# Editing a minibinder against ExbD/TolR from Nannocystis

The surface this binder covered was the open edge of a β-strand near the C-terminus of the Nannocystis biopolymer transport protein ExbD/TolR, together with an adjoining helix and a proline-rich loop. The 75-residue minibinder laid its fourth strand along that edge, backbone to backbone. Every structure and binding effect described here was computed, not measured.

Target sequence: MLAGMPRPRALLLGLWLPLLACDSKAVEAQTAHIQALEGRLQRVEAEAAALTARVKLLEDERLRQPPPQPPAGAAANIVVEVTADGLRVGDETVDLDRFQALLRERLVARPDLSLHVKADTSVEYARVIEVMDRAKAAGVAKIAMVADPALKR

Starting binder: PPPRIVRVEIERIVDGKVYREVRDVEVGGEIVIPLNPEDDNYWLIVENYRPRNNGEETFTFPQLGVTVRIRVIEA

Folding the sequences together gives this model.
């Protein structure tokens, strides 16, 4: 009932012929029934093809929509690496207070800076959220979480 | 040579909700993805994207509980 029917299902209908002698009325009725089933199958196939074409058109239309994105230069600005041991900005290790102060200093020069957060896979969720909250408290509006696909250990 | 552009389907799974979009992206570039439609202050960034499989690649952000799947649909 759920299996797709191959096209030669018309051959199975021939197995339903009665054991009575071949009566031309019975053969005509069976032939008409088979033709009706073939017509239904053709309509279903045409409908499926039309739906498939409509899905493709909708997919093509979605390709024309511009995606939402952060301001240009989202890769420019400050990167913080969060580890179990602390925070690193550039090649300097800082604590949360120093981190917040550093962000405030950088915001004077670049009020629209973005913060990119790279976290060690061992770092707990709460610690990442704390870093992001401190950055928002410093005045950073845009925060991105970064994954590097080249590092898969 | 000029930057290679590929067309990808990006699926992200956030808190059990699935978001899908299709984009043209630059090989070796960044793919910038909003965390979800309701929060435009946070983004997910896949750096240095290079499609190495003929199929789907998965990137995880375990600290946020987010999975991103990227599949090339037209190279």
């Amino acid at each position: 009932m759920l299996a797709g029917m191959p096209r030669p299902r018309a051959l199975l209908l021939g197995l339903w012929l009665p054991l009575l002698a071949c009566d031309s009325k019975a053969v005509e009725a069976q032939t008409a029934h088979i033709q009706a089933l073939e017509g239904r199958l053709q309509r279903v196939e045409a409908e499926a093809a039309a739906l498939t074409a409509r899905v493709k058109l909708l997919e093509d239309e979605r390709l024309r929509q511009p995606p939402p994105q952060p301001p240009a230069g989202a890769a420019a600005n400050i990167v913080v690496e969060v580890t179990a041991d602390g925070l690193r900005v550039g090649d300097e290790t800082v604590d949360l207070d120093r981190f917040q102060a550093l962000l405030r200093e950088r915001l004077v020069a670049r009020p629209d800076l973005s913060l990119h957060v790279k976290a060690d896979t061992s770092v707990e969720y709460a610690r990442v959220i704390e870093v992001m909250d401190r950055a928002k408290a410093a005045g950073v509006a845009k925060i991105a979480m970064v994954a590097d696909p080249a590092l898969k250990r | 040579p000029p930057p290679r552009i590929v067309r990808v389907e990006i699926e992200r799974i956030v808190d059990g909700k699935v978001y899908r979009e299709v984009r043209d992206v630059e090989v070796g570039g960044e793919i910038v993805i909003p965390l979800n439609p309701e929060d435009d202050n946070y983004w997910l960034i896949v750096e240095n994207y290079r499609p190495r499989n003929n199929g789907e690649e998965t990137f995880t952000f375990p600290q946020l509980g987010v999975t991103v799947r990227i599949r090339v649909i037209e190279a």

Binder residues Asn41, Trp43, Ile45 and Glu47 made main-chain hydrogen bonds along the target's Ile143, Met145 and Ala147. Each design was built on the best one so far, which I call the baseline, and compared with it. All edits are to the binder.

## p.Trp43Tyr

Binder Trp43, in the pairing strand, lay against target Pro70, Lys142 and Ala144. Predicted binding with p.Trp43Tyr roughly held, and the baseline stayed. Tyrosine kept the backbone bonds but lost Pro70, while a shift in pose brought binder Gln63 against target Tyr125. The larger ring appeared dispensable in this setting.

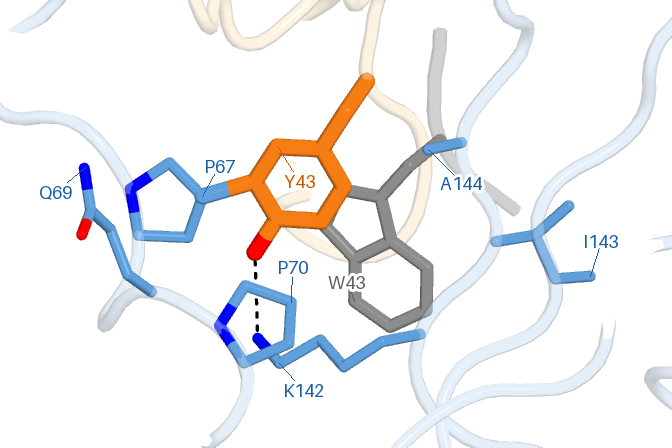
The p.Trp43Tyr site, with the old side chain gray, the new one orange, and target residues including Pro70, Lys142 and Ala144 blue. Here and below, any dashes link polar atoms that lie close in one sampled model; only those that persist from model to model count as bonds in the text.

## p.Arg7Met/p.Glu30Ile/p.Glu47Gln/p.Phe61Arg

In the binder, Arg7 grazed target Leu63, Glu30 had no steady partner, Glu47 formed a salt bridge with target Lys118, and Phe61 rested on target Met145. With these edits, the modelled association seemed to deteriorate. No reliable pose emerged. Neutralizing the salt bridge and placing a charge beside methionine are both plausible causes.

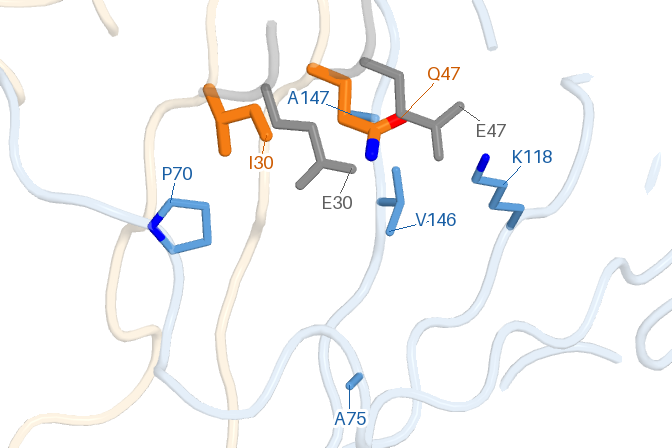
The p.Glu47Gln/p.Glu30Ile sites with target Pro70, Ala75, Lys118 and Val146.

## p.Glu30Asn/p.Ile45Leu/p.Glu47Arg/p.Phe59Met

Along with the binder's free Glu30 and salt-bridged Glu47, this design changed Ile45, which covered target Ala144 and Val146, and Phe59, which met target Pro149. On this prediction, the edits would make binding weaker. The binder could not be placed with confidence. Arginine may have repelled target Lys118, and leucine favors a strand less than β-branched isoleucine does.

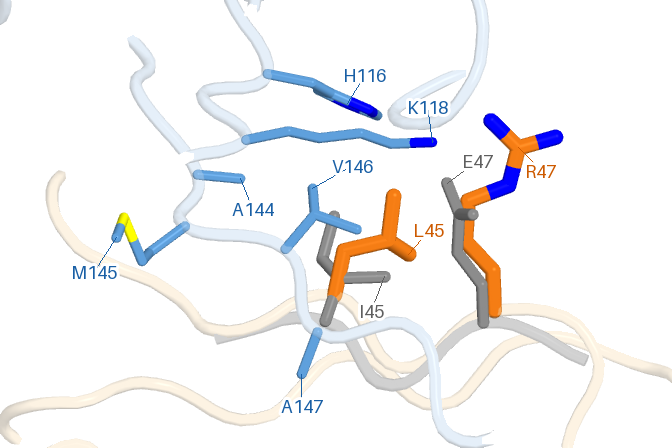
The p.Ile45Leu/p.Glu47Arg edits laid onto the earlier pose, with target Lys118, Ala144 and Val146.

## p.Trp43Arg/p.Glu47Asp/p.Phe61His

Binder Trp43, Glu47 and Phe61 touched target Pro70, Lys118 and Met145, respectively. The computed effect of replacing them was detrimental, and the docking became uncertain. Arginine and histidine probably suited the largely nonpolar surface poorly, while aspartate may have been too short to reach the lysine.

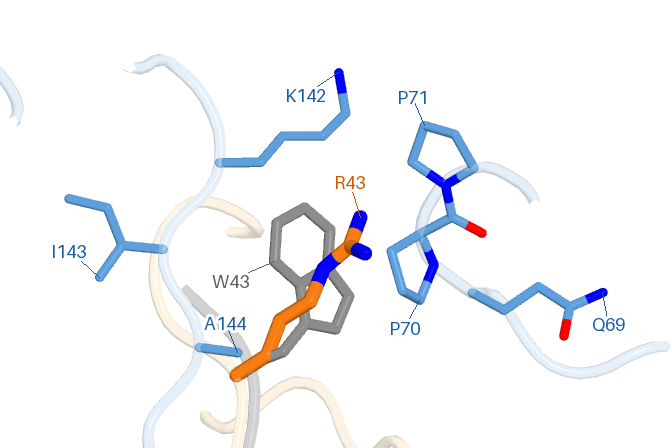
The p.Trp43Arg site with target Pro70, Pro71, Lys142 and Ala144.

## p.Tyr42Arg/p.Ile45Phe/p.Val46Ala/p.Phe61His

Binder Tyr42 sat against Met132 and Lys136 of the target helix and Ile143 of its strand. Binder Ile45, Val46 and Phe61 met target Val146, Pro149 and Met145, respectively. These edits were expected to weaken the complex. Without a trustworthy pose, I can only suspect that so many changes in shape and polarity spoiled the packing on both faces of the strand.

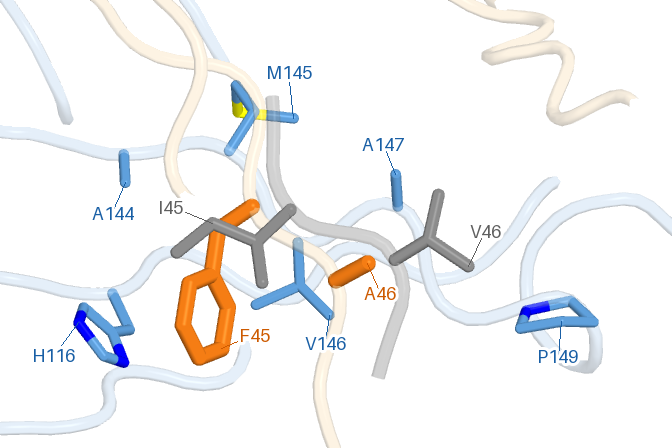
The p.Ile45Phe/p.Val46Ala sites with target His116, Ala144, Val146 and Pro149.

## p.Val22Ala/p.Glu30Asp/p.Glu47Asp/p.Phe61Leu

Each edit shortened a binder side chain: Val22 at the fringe of target Leu63, the unengaged Glu30, Glu47 at target Lys118, and Phe61 at target Met145. The variant was predicted to leave the binder less able to bind. It gave no convincing pose. Charge was conserved throughout, which suggests that reach and volume mattered too.

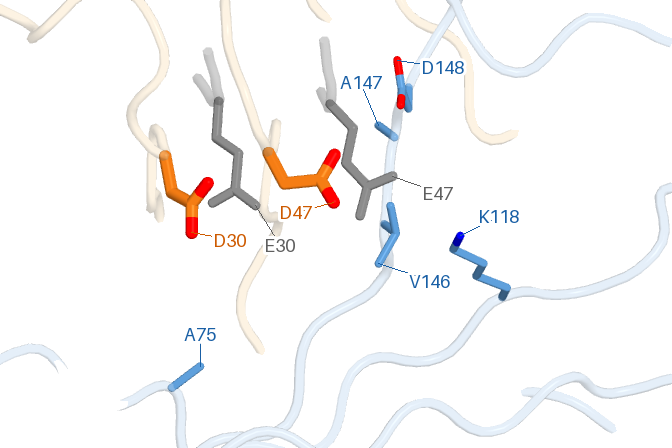
The p.Glu47Asp/p.Glu30Asp sites with target Ala75, Lys118, Val146 and Asp148.

## p.Glu21Tyr

Glu21, on the binder's second strand, made no lasting contact with the target. Modelled binding with p.Glu21Tyr stayed about level, and the edit was not kept. The tyrosine only brushed target Leu63 and Arg64, probably too lightly to matter. New contacts elsewhere, including a hydrogen bond from binder Asn48 to target Asp148, brought no evident benefit.

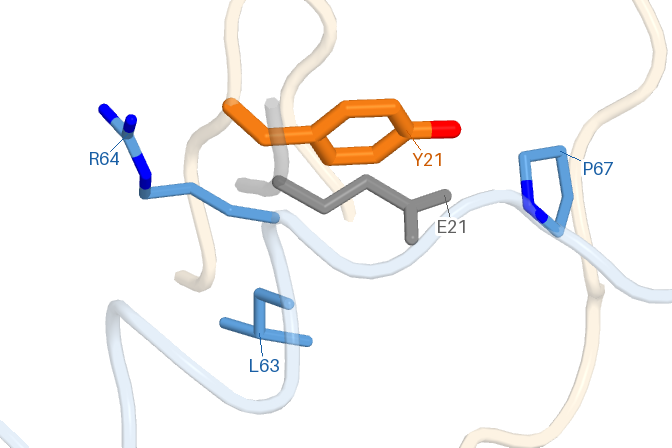
The p.Glu21Tyr site with target Leu63, Arg64 and Pro67.

## p.Arg7Trp/p.Leu44Glu/p.Glu47Tyr

Binder Arg7 skimmed target Leu63, while in the pairing strand Leu44 lay on target Met145 and Glu47 paired with target Lys118. With these edits, the predicted association seemed to worsen, and the binder's position was unresolved. A carboxylate against methionine and the loss of the salt bridge could each have been costly.

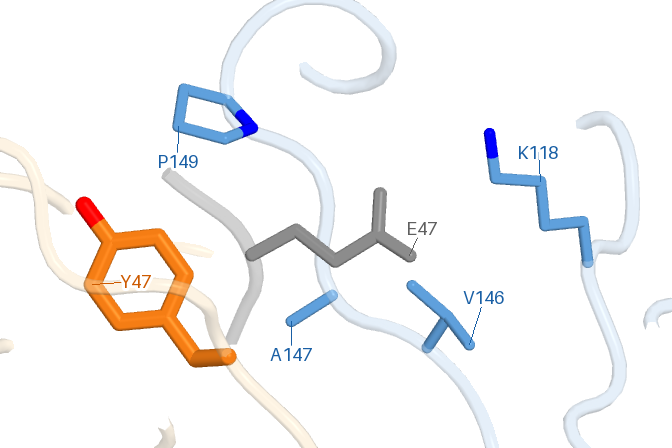
The p.Glu47Tyr site with target Lys118, Val146, Ala147 and Pro149.

## p.Val32Phe

Val32, on the binder's third strand, touched target Pro70. On this prediction, p.Val32Phe would make binding stronger, and it became the baseline. Phenylalanine reached both Gln69 and Pro70 of the target loop. Aromatic rings sit well against proline, which may have outweighed two losses: binder Val46 left target Pro149, and binder Glu47 lost its backbone bond to target Ala147.

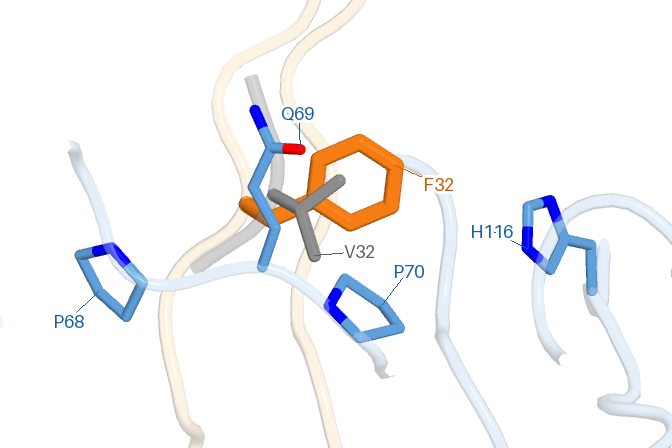
The p.Val32Phe site with target Pro68, Gln69, Pro70 and His116.

## p.Asp24Arg/p.Phe32Met/p.Arg52Phe/p.Pro62Thr

In the new baseline, binder Phe32 covered target Gln69 and Pro70, and binder Pro62 met target Leu151. Binder Asp24 and Arg52 just reached target Leu63 and Arg153, respectively. The predicted effect of these edits on binding was unfavorable. The pose moved, methionine retained only Pro70, and the other new residues found no steady partners. Thinner packing on the target loop may have contributed.

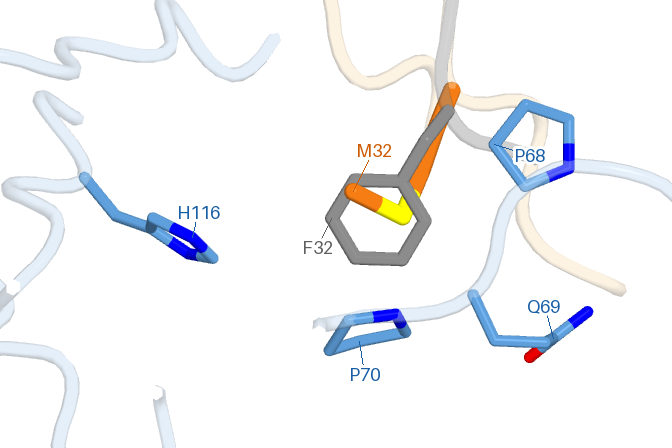
The p.Phe32Met site with target Pro68, Gln69, Pro70 and His116.

## p.Val22Leu/p.Leu44Phe/p.Gln63Leu

Binder Val22 rested on target Leu63, and binder Leu44 now only grazed target Met145. Gln63, in a binder loop, hydrogen-bonded to the target's Asp120 backbone and touched its Val128 and Met145. The edits were expected to loosen the complex. Binder Phe44 engaged target Met145 and Ala147, but the pose shifted and binder Tyr42 left target Met132. The binder's new Leu63 lay on target Ile129. Its side chain cannot hydrogen-bond, so a useful anchor may have been lost.

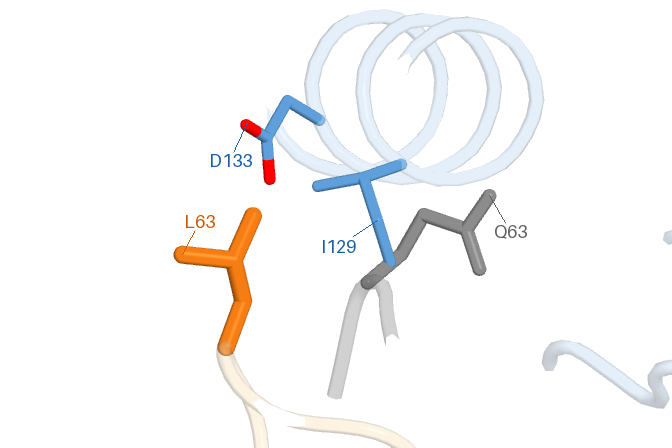
The p.Gln63Leu site, with the old binder laid onto the new pose, beside target Ile129 and Asp133.

## p.Trp43Tyr with Phe32 present

In this baseline, binder Trp43 spanned target Pro68, Gln69, Pro70 and Ala144. The p.Trp43Tyr variant was predicted to leave the binder less able to hold the target. Tyrosine preserved the strand pairing and the Ala144 contact but let go of the loop, and in the shifted pose binder Gln63 lost its bond to target Asp120. Since the same edit had been neutral earlier, the indole's value probably depended on its surroundings.

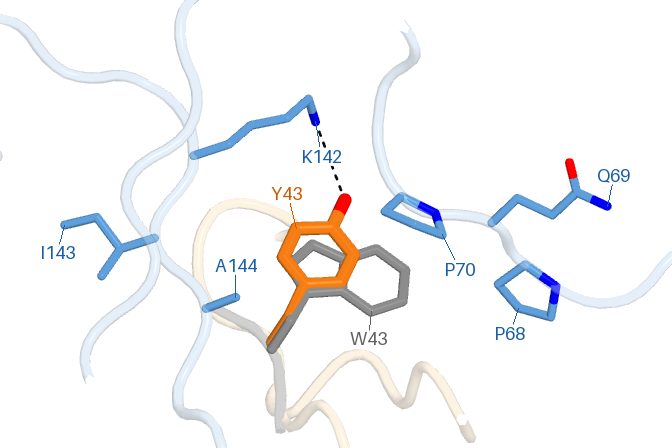
The p.Trp43Tyr site with target Pro68, Gln69, Pro70 and Ala144.

## p.Arg7Trp/p.Phe32Met/p.Asp40Gln/p.Glu47Asp

Binder Asp40 and Glu47 formed salt bridges with target Lys142 and Lys118, respectively. Binder Phe32 lay on the proline-rich loop, and Arg7 brushed target Leu63. Computed binding with these edits worsened. Methionine moved onto target Lys142, and the other new residues made no steady contact. Losing both salt bridges likely cost more than was recovered elsewhere, such as by a hydrogen bond from binder Tyr42 to target Asp133.

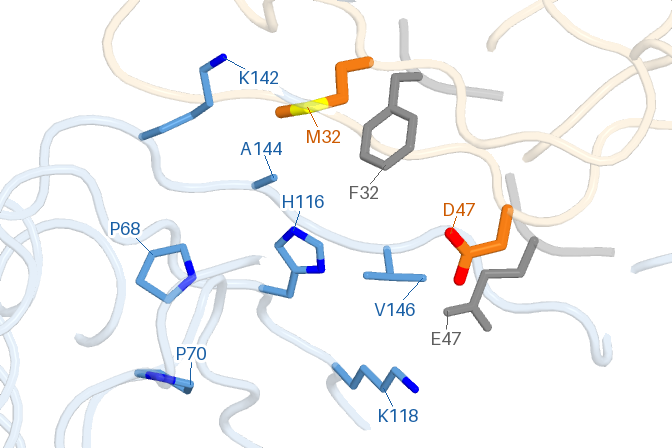
The p.Phe32Met/p.Glu47Asp sites with target Pro70, Lys118, Lys142 and Val146.

## p.Ile13Thr/p.Phe32Val/p.Asn41Asp/p.Leu64Phe

On the binder, Ile13 had no steady contact, Phe32 covered target Gln69 and Pro70, Asn41 paired with the backbone of target Ile143, and Leu64 touched target Met145. With these edits, the modelled association seemed to improve greatly, and all were carried forward.

In a shifted pose, binder Asp41 kept the backbone bond and added a salt bridge to target Lys142, while binder Phe64 reached Met132 and Lys136 on the target helix. With valine restored at position 32, the binder's Val46 contact and Glu47 backbone bond returned. The added charge pairing and aromatic packing are attractive explanations, but neither edit was tested alone.

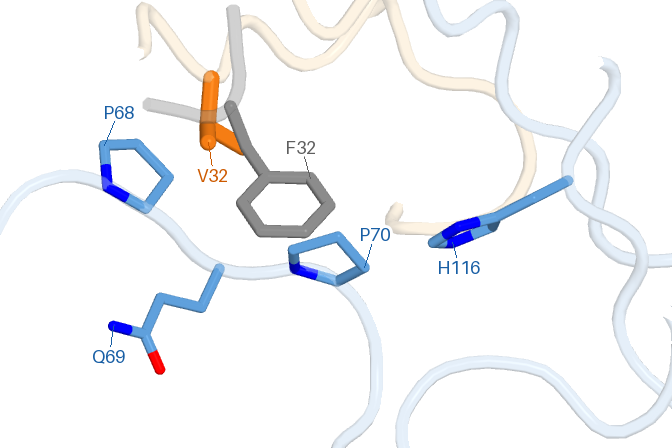
The p.Phe32Val site with target Pro68, Gln69, Pro70 and His116.

## p.Tyr42Trp/p.Ile45Glu/p.Glu47Arg/p.Glu57Asp

Binder Tyr42, Ile45 and Glu47 lined the target strand at Ile143, Ala144 and Val146, and binder Glu57 formed a salt bridge with target Arg153. On this prediction, the edits would make binding far weaker. No dependable pose remained. I suspect the glutamate placed over nonpolar side chains and the arginine near target Lys118, though their effects cannot be separated from the rest.

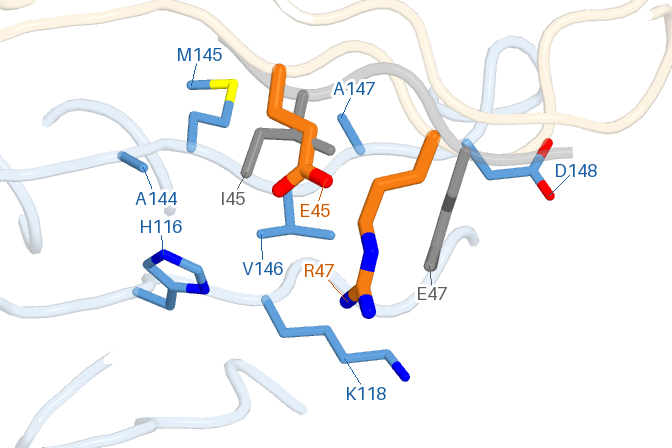
The p.Ile45Glu/p.Glu47Arg edits laid onto the earlier pose, with target Lys118, Ala144, Val146 and Asp148.

## p.Arg12Thr/p.Val18Thr/p.Trp43Tyr

Arg12 and Val18, on the binder's first two strands, had no steady target partners, whereas its Trp43 touched target Pro68 through Pro71 and Ala144. The predicted effect on binding was favorable, and the edits were kept. Tyrosine retained Pro71, Ala144 and the backbone pairing. The pose shifted, bringing binder Leu35 onto target Met145 and releasing target Arg153. The contacts do not clearly explain the gain. The threonines, which suit exposed strands, may have helped, so tyrosine cannot be given the credit.

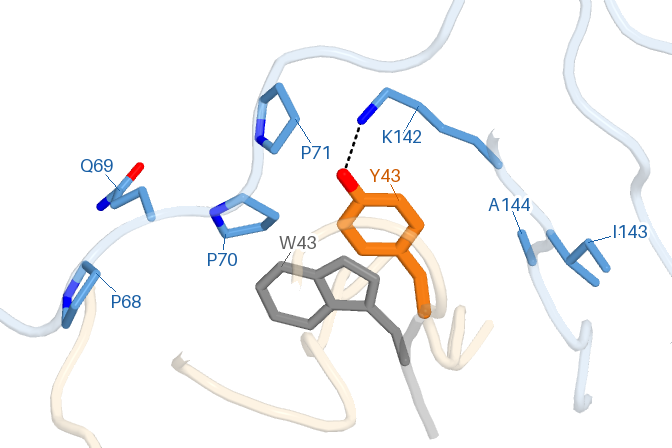
The p.Trp43Tyr site with target Pro68, Pro70, Pro71 and Ala144.

## The final design: p.Arg12Thr/p.Ile13Thr/p.Val18Thr/p.Asn41Asp/p.Trp43Tyr/p.Leu64Phe

That last baseline was the best overall, predicted to bind far better than the start and with a confidently modelled interface.

Final binder: PPPRIVRVEIETTVDGKTYREVRDVEVGGEIVIPLNPEDDDYYLIVENYRPRNNGEETFTFPQFGVTVRIRVIEA

Here binder Asp41 paired with target Lys136, leaving target Lys142 to binder Asp40. Binder Phe64 nestled among target Ala119, Val128, Met145 and Val146.

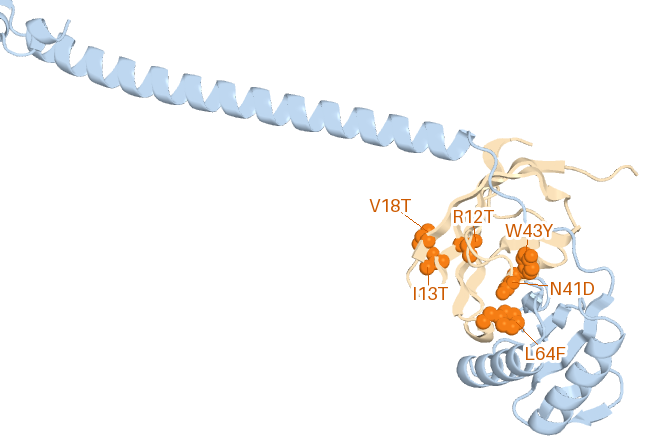
The whole final complex, with the target pale blue, the binder pale orange, and side chains that differ from the start as orange spheres.

## What this target wants from a binder

The predictions favored a strand at binder positions 41 to 47 paired with the backbone of target Ile143 to Ala147. Its middle was aromatic or aliphatic: tyrosine at 42 toward the target helix, leucine at 44 on target Met145, isoleucine at 45 over target Ala144 and Val146, and valine at 46 on target Pro149. Toward the proline-rich loop, tryptophan or tyrosine served at binder position 43 and valine or phenylalanine at 32, depending on context.

Around that strand, they favored acidic residues at binder positions 40 and 41 facing the target's lysines, phenylalanines at 59, 61 and 64 against nonpolar surface, and a hydrogen-bonding glutamine at 63.

They disfavored charges at binder positions 42 to 45, and every design that replaced binder Ile45, Glu47 or Phe61 fared worse, even with similar residues. Those replacements always came with other edits, so the evidence supports preserving the group more firmly than any one member.